# Mutating a minibinder against excinuclease ABC subunit C

The target is bacterial excinuclease ABC subunit C.

Target sequence: MFFYIYVLESIKDGKRYIGYTNNLKKRIEEHKKGMSFSTKFRLPFELAYFEGCKNIEDAKRRENYLKTTQGRRFLGLRLQEHKRHKTAFGSGS

Starting binder sequence: MSEVKLIVRMKFDGDAWKVVHELLKLGGPLEAFISGDNIELIFSSSSNDEEELDKKLKLMEDFAKKIKEIAEVELELEEQ

Here is the predicted structure of the unmutated complex.
Amino acid sequence: MFFYIYVLESIKDGKRYIGYTNNLKKRIEEHKKGMSFSTKFRLPFELAYFEGCKNIEDAKRRENYLKTTQGRRFLGLRLQEHKRHKTAFGSGS
Amino acid sequence: MSEVKLIVRMKFDGDAWKVVHELLKLGGPLEAFISGDNIELIFSSSSNDEEELDKKLKLMEDFAKKIKEIAEVELELEEQ
């Protein structure tokens, strides 16, 4: 059984939501259908990032970290770095 | 301590979920970045033991061959 920590970005407010699940595909569909109190008033969302692992305790620790100020800063920097890497066309000089 | 990364770039579709599940069987951790219709999967492993790291690198190489048979992917293998 696999566990996921996922990050949604709200198109409506531009802010993130962080959650965890053992069924990511189903959980994303639930959010999109407005079935979650925590996200229904901020629809629509896009999936921006997720992590996967086999250990539930590792997933819980990771979710808690990503919700801290340090974790959110790390996530923001990592997503921006990924965007720059995709557009840089591989010219690393 | 050294780190080995297998990076997989592909369309975010049903084949992507198959690749995610195959990579997670290696034990994780797995990171995924979604941008538009595309996904970038990064599977990382690290160790202080050179022999253990070489074994992990060989496992990643074997998985890279397997993933190419499953889906249309762009692959990169990094060692730091």
């Amino acid at each position: 059984m696999f566990f996921y920590i996922y990050v949604l970005e709200s198109i409506k407010d531009g802010k993130r939501y962080i959650g965890y699940t053992n069924n990511l595909k189903k959980r994303i569909e639930e959010h999109k259908k407005g079935m979650s109190f925590s996200t229904k008033f901020r629809l629509p969302f896009e999936l921006a990032y997720f992590e996967g692992c086999k250990n539930i305790e590792d997933a819980k620790r990771r979710e808690n970290y990503l919700k801290t100020t340090q974790g959110r800063r790390f996530l923001g920097l990592r997503l921006q770095e990924h965007k720059r890497h995709k557009t840089a066309f591989g010219s690393g000089s | 301590m050294s780190e080995v990364k297998l990076i997989v770039r592909m369309k975010f579709d049903g084949d992507a979920w198959k690749v995610v599940h195959e990579l997670l069987k290696l034990g994780g951790p797995l990171e995924a970045f979604i941008s538009g219709d595309n996904i970038e999967l990064i599977f990382s492993s690290s160790s202080n033991d050179e022999e253990e790291l070489d074994k992990k690198l060989k496992l990643m190489e074997d998985f890279a061959k397997k993933i190419k048979e499953i889906a249309e992917v762009e692959l990169e293998l990094e060692e730091q």

Nothing here is measured in a laboratory: every structure and outcome is a computed prediction.

## 1. K25H and L30M

Binder K25, in helix 1, grazes target F2 and K54, while binder L30, in strand 2, shares a backbone hydrogen bond with target G52. For this binder, K25H with L30M is predicted to hinder binding, so the starting design stays.

H25 rests against target F2, and M30 keeps the backbone bond and reaches target F50. Binder W17 loses its own contact with that ring, so the new packing may come at the expense of the old.

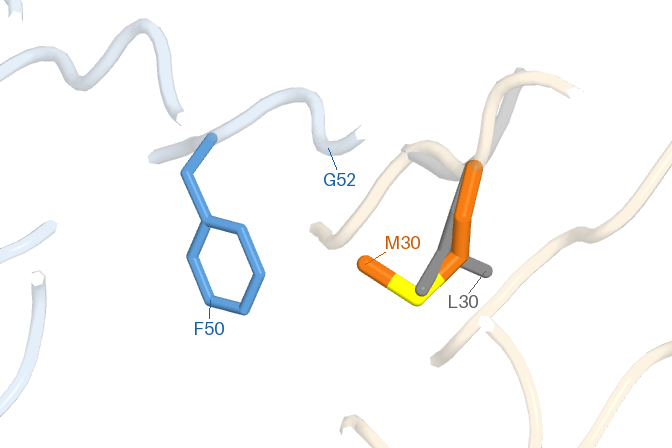
L30M beside target F50 and G52, with the old side chain gray, the new one orange and target residues blue. Each close-up shows one of several predicted models, with close polar atoms joined by dashes; the discussion ignores those that don't recur across predictions.

## 2. V8I and P29K

Binder V8, in strand 1, has no lasting contact with the target, and binder P29, in strand 2, only brushes target G52. The prediction places V8I with P29K above the starting design, and both mutations are carried forward.

Neither new residue holds on to the target, but binder K25 gains a backbone hydrogen bond to target K54. The benefit may be indirect, through a small adjustment of the binder's fold, and cannot be assigned to either mutation.

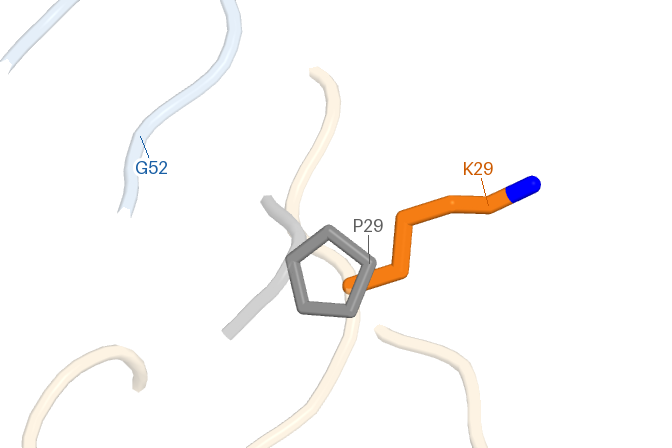
P29K near target G52.

## 3. E31F and A32F

In strand 2, binder E31 packs against and hydrogen-bonds to target Y49 and forms a salt bridge with target R78. Its neighbor A32 lies against target F50, and their backbones pair. With E31F and A32F, predicted affinity falls far below that of the best design so far, and the mutant is discarded.

No reliable bound arrangement emerges. Phenylalanine cannot form the salt bridge, and a ring in place of the small alanine may crowd the paired strands.

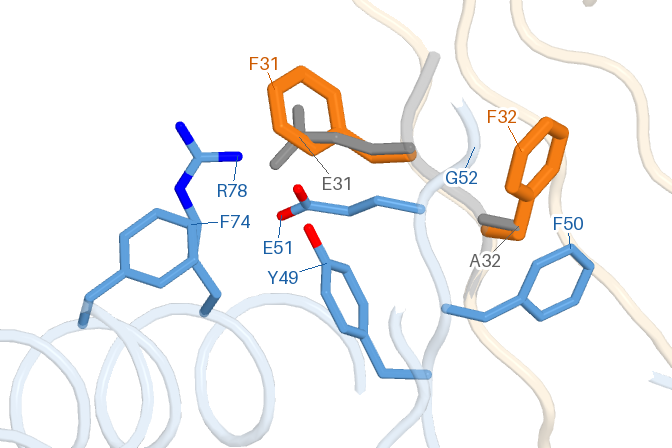
E31F and A32F with target Y49, F50, E51 and R78.

## 4. E31D and A32S

The same binder positions, facing target Y49, R78 and F50, now receive a shorter acid and a small polar residue. For E31D with A32S, the predicted binding verdict is strongly unfavorable, and neither is kept.

D31 still hydrogen-bonds to target Y49 but loses the packing and the salt bridge, while staying near the negative charge of target E51. S32 retains alanine's contacts. Aspartate's shorter reach is a plausible cause, though placing a hydroxyl against an aromatic ring may also carry a cost.

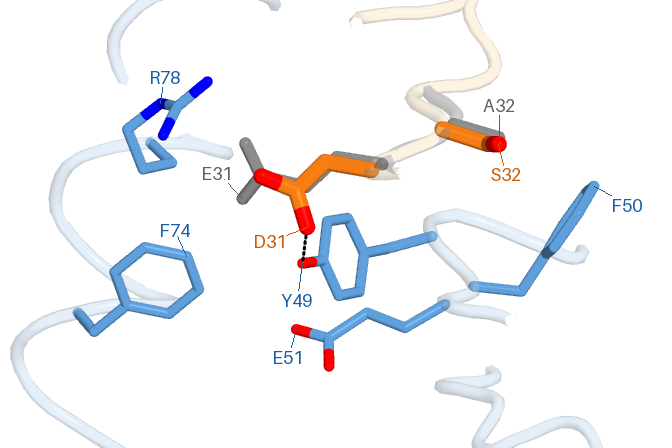
E31D and A32S with target Y49, F50, E51 and R78.

## 5. K25R and F33L

Binder K25 makes its backbone hydrogen bond to target K54, and binder F33, in strand 2, nestles among target Y49, R78, L79 and H82. The computed effect of K25R with F33L on binding is about neutral, so the best design so far stands.

R25 only skims target F2 and K54. L33 reaches the same partners as phenylalanine, suggesting that this patch does not require an aromatic ring.

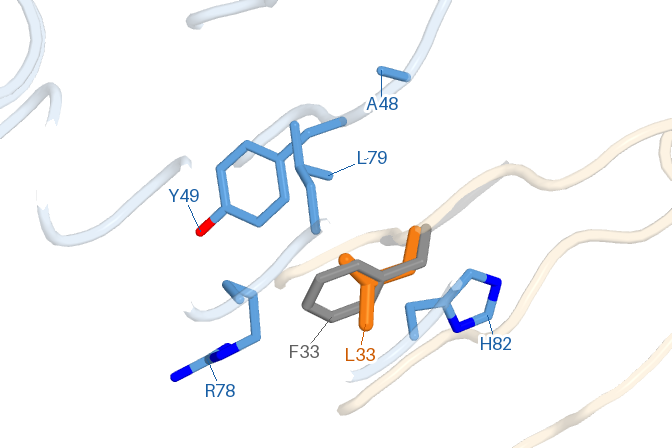
F33L among target Y49, R78, L79 and H82.

## 6. W17M and F33L

Binder W17, in helix 1, lies against target L24 and F50, while binder F33 occupies the patch between target Y49 and H82. For this binder, W17M with F33L is predicted to help binding, and the mutant becomes the best design so far.

L33 again preserves the packing, and M17 makes only glancing contact with target Y4, L24 and F50. The contacts do not explain the gain. Since the previous mutant also contains F33L, relief from the bulky tryptophan is a possibility, but W17M is not tested alone.

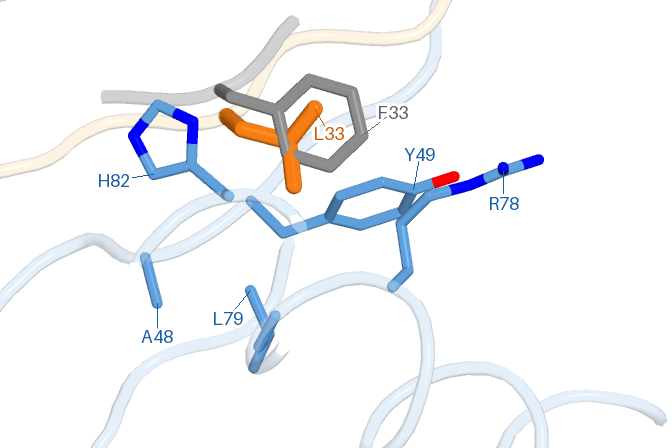
F33L with target A48, Y49, R78, L79 and H82.

## 7. K25D and L30Q

Binder K25 and L30 make backbone hydrogen bonds to target K54 and G52, respectively. Modelling places K25D with L30Q below the best design so far, and both are dropped.

D25 loses the bond to target K54. Q30 keeps the strand pairing and adds a hydrogen bond to the backbone of target G52. A polar group must give up water to make such a bond, so the addition may not repay the loss of leucine or of the lysine's contact.

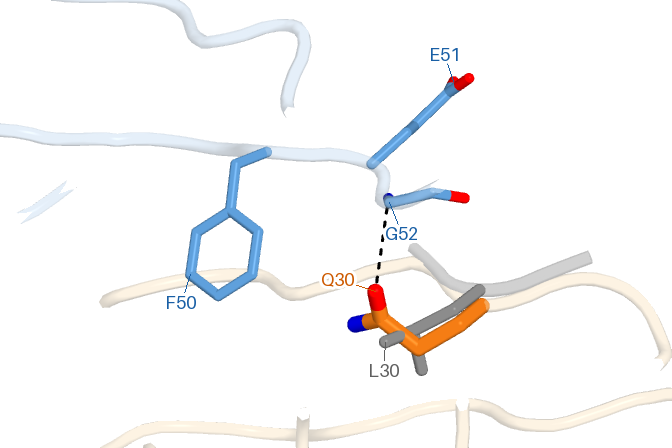
L30Q beside target F50, E51 and G52.

## 8. L24Y and S35W

Binder L24, in helix 1, fits against target F2, Y4 and G52, and binder S35, in strand 2, just reaches target H82 and K86. With L24Y and S35W, modelled affinity drops sharply relative to the best design so far, which is retained.

Y24 loses target Y4, W35 leans on target H82 and K86, and binder E31 stops packing against target E51. Either large ring could prop the surfaces apart despite the added contacts.

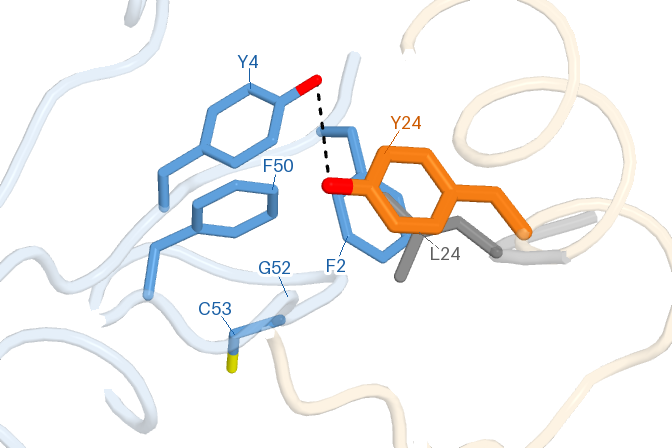
L24Y with target F2, Y4, F50, G52 and C53.

## 9. K25R and L33F

Binder K25 bonds to target K54, and binder L33 touches target Y49, R78, L79 and H82. For K25R with the reversion L33F, the computed binding verdict is roughly neutral, and neither is adopted.

R25 trades the hydrogen bond for packing against target F2, F33 keeps leucine's partners, and binder E31 loses its packing with target E51. Leucine and phenylalanine again appear interchangeable here.

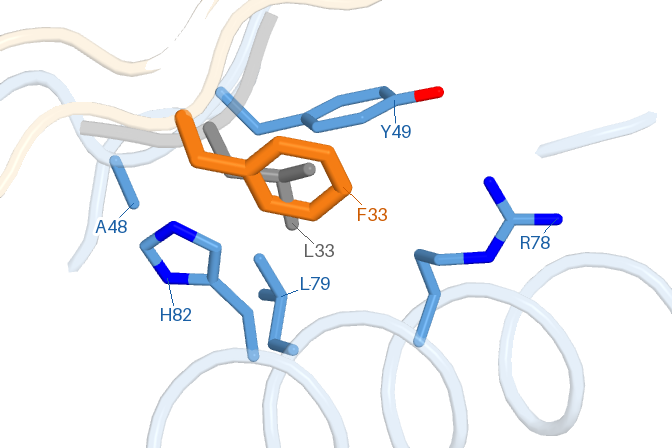
L33F among target Y49, R78, L79 and H82.

## 10. L30E and I34L

Binder L30 pairs with target G52. Farther along strand 2, binder I34 shares a backbone hydrogen bond with target A48 and packs along target L47 through F50. The predicted effect of L30E with I34L on binding is severely detrimental, and the pair is rejected.

The mutant cannot be placed on the target with confidence, so its contacts are unknown. An acid near target E51 and altered branching at binder position 34 could each unsettle the strand pairing.

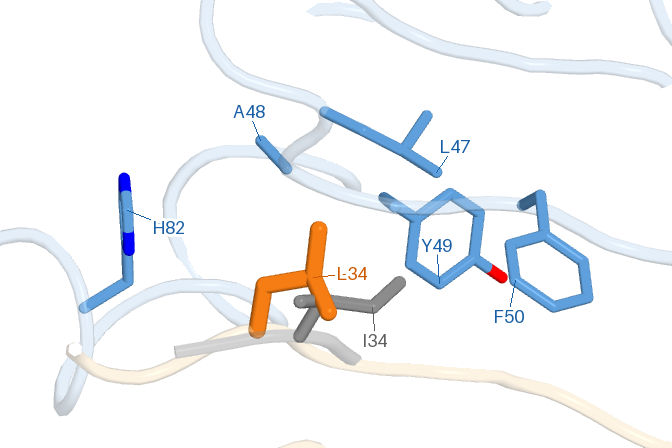
I34L with target L47, A48, Y49, F50 and H82.

## 11. L24P and E40M

Binder L24 contacts target F2, Y4 and G52, while binder E40, in strand 3, packs against and hydrogen-bonds to target H82. For this binder, L24P with E40M is expected to hinder binding and is not kept.

P24 has no stable target contact, and M40 retains only the packing. Helix 1 engages differently: binder V20 leaves target F50 for target F2 and Y4, and binder L23 replaces binder H21 against target F2. Proline, which lacks a backbone amide hydrogen, probably distorts the helix.

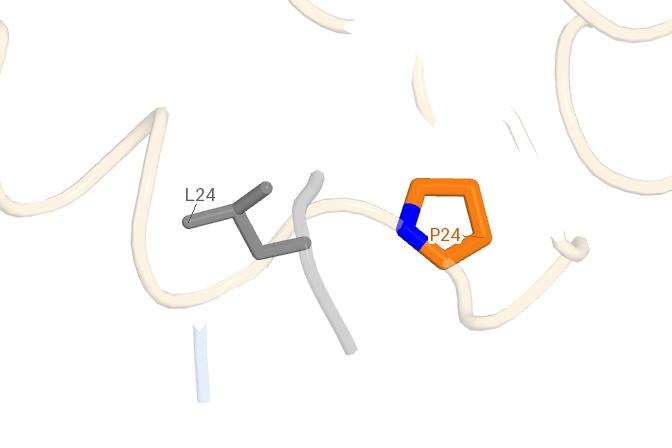
L24P, with the old binder laid onto the new pose and no target residue near enough to draw.

## 12. F12S and A32Y

Binder F12 reaches from a loop to target L47, and binder A32 sits against target F50. The calculation places F12S with A32Y far below the best design so far, so both are set aside.

There is no trustworthy pose to inspect. As with A32F, a ring may not fit where the strands meet, and serine also removes a hydrophobic partner for target L47.

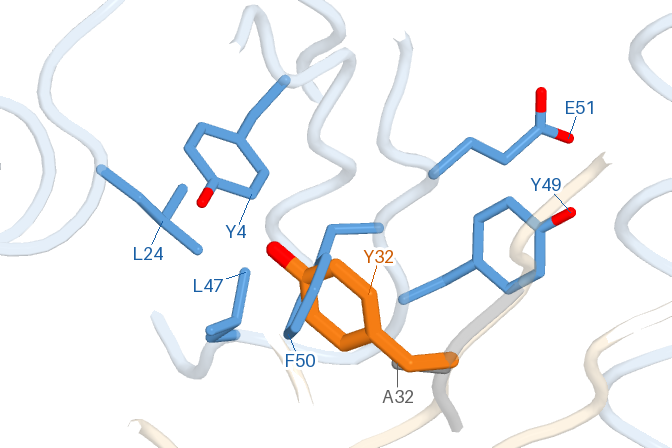
A32Y, with the mutant laid onto the earlier design's pose, near target Y4, L24, L47 and F50.

## 13. L30R and E74R

Binder L30 pairs with target G52, and binder E74, in strand 4, rests on target F89. With L30R and E74R, predicted affinity is greatly reduced, leaving the best design so far unchanged.

R30 keeps the pairing and adds a bond to the backbone of target G52, whereas R74 loses touch with the target. Binder F12 gains target F50, and binder L24 gains target C53. These additions make the size of the loss hard to explain, although leucine may matter for supporting the binder's own fold.

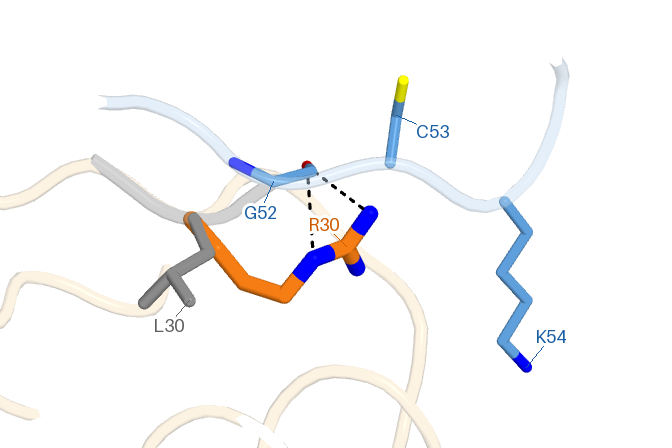
L30R beside target G52, C53 and K54.

## 14. R9K and E40D

Binder R9, in strand 1, lies against target F89, and binder E40 engages target H82. For R9K with E40D, the modelled binding verdict is about neutral, and neither is carried forward.

K9 loses its contact, while D40 keeps both the packing and the hydrogen bond. The arginine's contact therefore seems dispensable, and the histidine appears to accept an acid of either length.

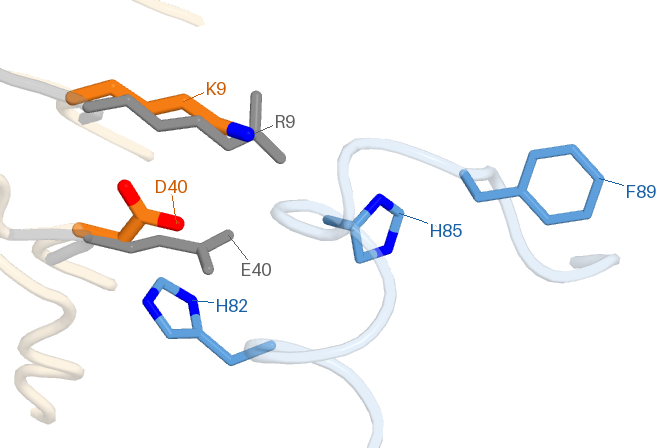
E40D and R9K with target H82, H85 and F89.

## 15. L30S and I34V

Binder L30 and I34 hold the ends of the strand pairing, at target G52 and A48. The computed effect of L30S with I34V on binding is highly detrimental, and the mutant is discarded.

S30 loses the backbone bond and merely brushes target E51 and G52. V34 keeps its backbone bond but no longer reaches target Y49. The smaller side chains may loosen both ends of the strand at once.

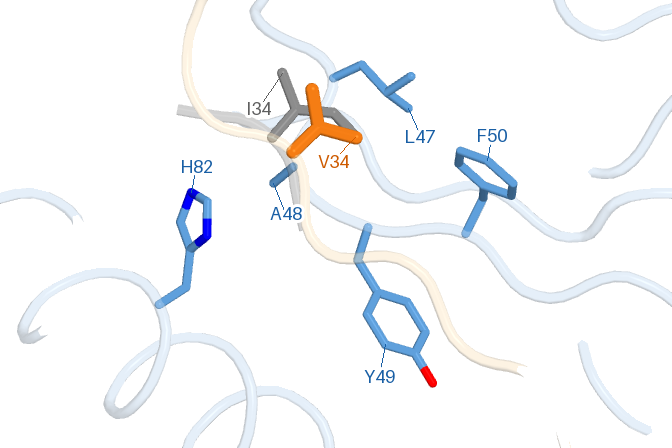
I34V with target L47, A48, Y49, F50 and H82.

## 16. F12V and E31Q

Binder F12 covers target L47, and binder E31 bonds to target Y49 and pairs its charge with target R78. For this binder, F12V with E31Q is predicted to hinder binding, so neither is kept.

V12 falls out of contact, and binder E40 loses its hydrogen bond to target H82. Q31 hydrogen-bonds to target Y49 and R78 but cannot form a salt bridge. Removing the like charge near target E51 apparently does not offset these losses.

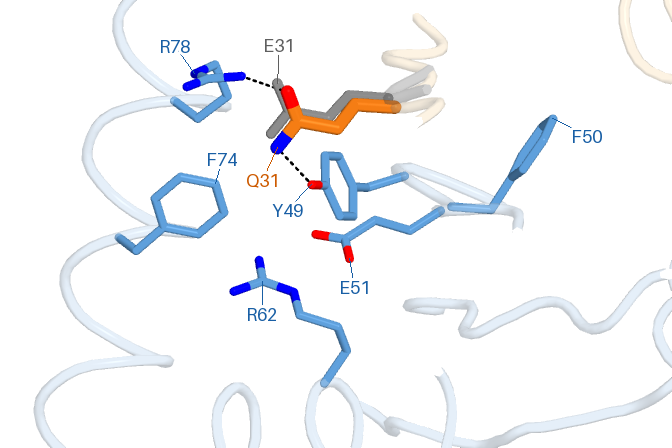
E31Q with target Y49, E51, R62 and R78.

## 17. V4I and L33F

Binder V4, in strand 1, makes no persistent target contact, and binder L33 sits among target Y49, R78, L79 and H82. The prediction places V4I with L33F about level with the best design so far, which stays.

I4 remains out of contact and F33 keeps the same partners. Binder F12 gains target F50, while binder E31 loses its packing with target E51. Both conservative changes seem to be tolerated.

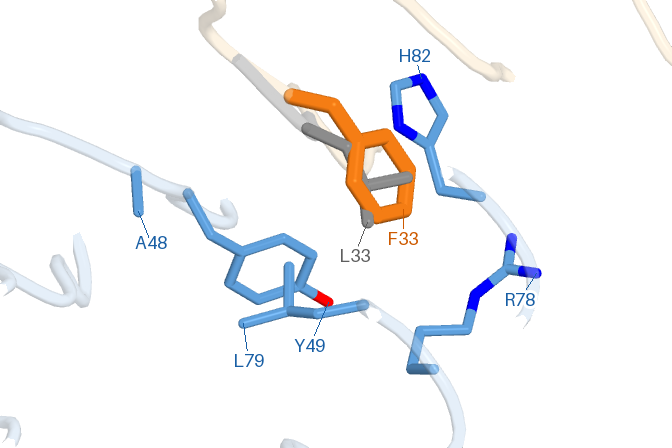
L33F with target A48, Y49, R78, L79 and H82.

## 18. H21D and S35K

Binder H21, in helix 1, touches target F2 and hydrogen-bonds to target Y4, while binder S35 grazes target H82 and K86. With H21D and S35K, predicted affinity roughly matches that of the best design so far, and the mutations are not adopted.

D21 keeps the hydrogen bond but loses the packing, and K35 approaches the like charge of target K83. Flexible lysines screened by water may make that repulsion cheap.

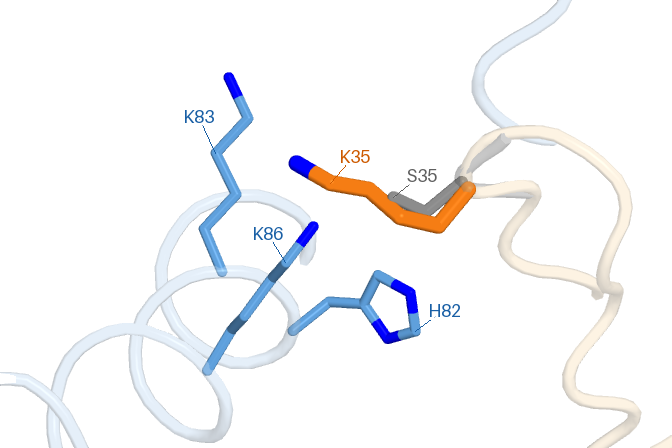
S35K near target H82, K83 and K86.

## What the target wants from a binder

The best design overall carries V8I, W17M, P29K and F33L. It is predicted to bind better than the starting design, with a confidently modelled interface.

Final binder sequence: MSEVKLIIRMKFDGDAMKVVHELLKLGGKLEALISGDNIELIFSSSSNDEEELDKKLKLMEDFAKKIKEIAEVELELEEQ

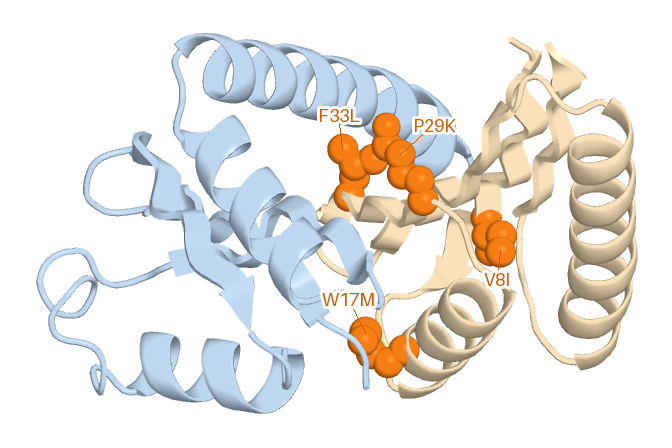
The final complex, with the target pale blue, the binder pale orange and the side chains that differ from the start as orange spheres.

The predictions favor a binder strand whose positions 30, 32 and 34 pair with the backbone of target G52, F50 and A48. Along it they favor leucine at 30, glutamate at 31 to reach target Y49 and R78, a small alanine at 32, leucine or phenylalanine at 33, and isoleucine at 34. Because the mutations come in pairs, these individual preferences are inferences.

Around that strand, the favored design covers the target's nonpolar side chains: binder F12 meets target L47, binder V20 and I39 meet target F50, and binder L24 meets target F2 and Y4. Hydrogen-bonding residues at binder positions 21 and 40 serve target Y4 and H82, and binder position 17 does not need tryptophan.

The predictions disfavor mutants that put a ring at binder position 32, shorten or neutralize the acid at 31, shrink binder F12, or replace binder L24, L30 or I34. Extra contacts at the margins do not rescue such mutants.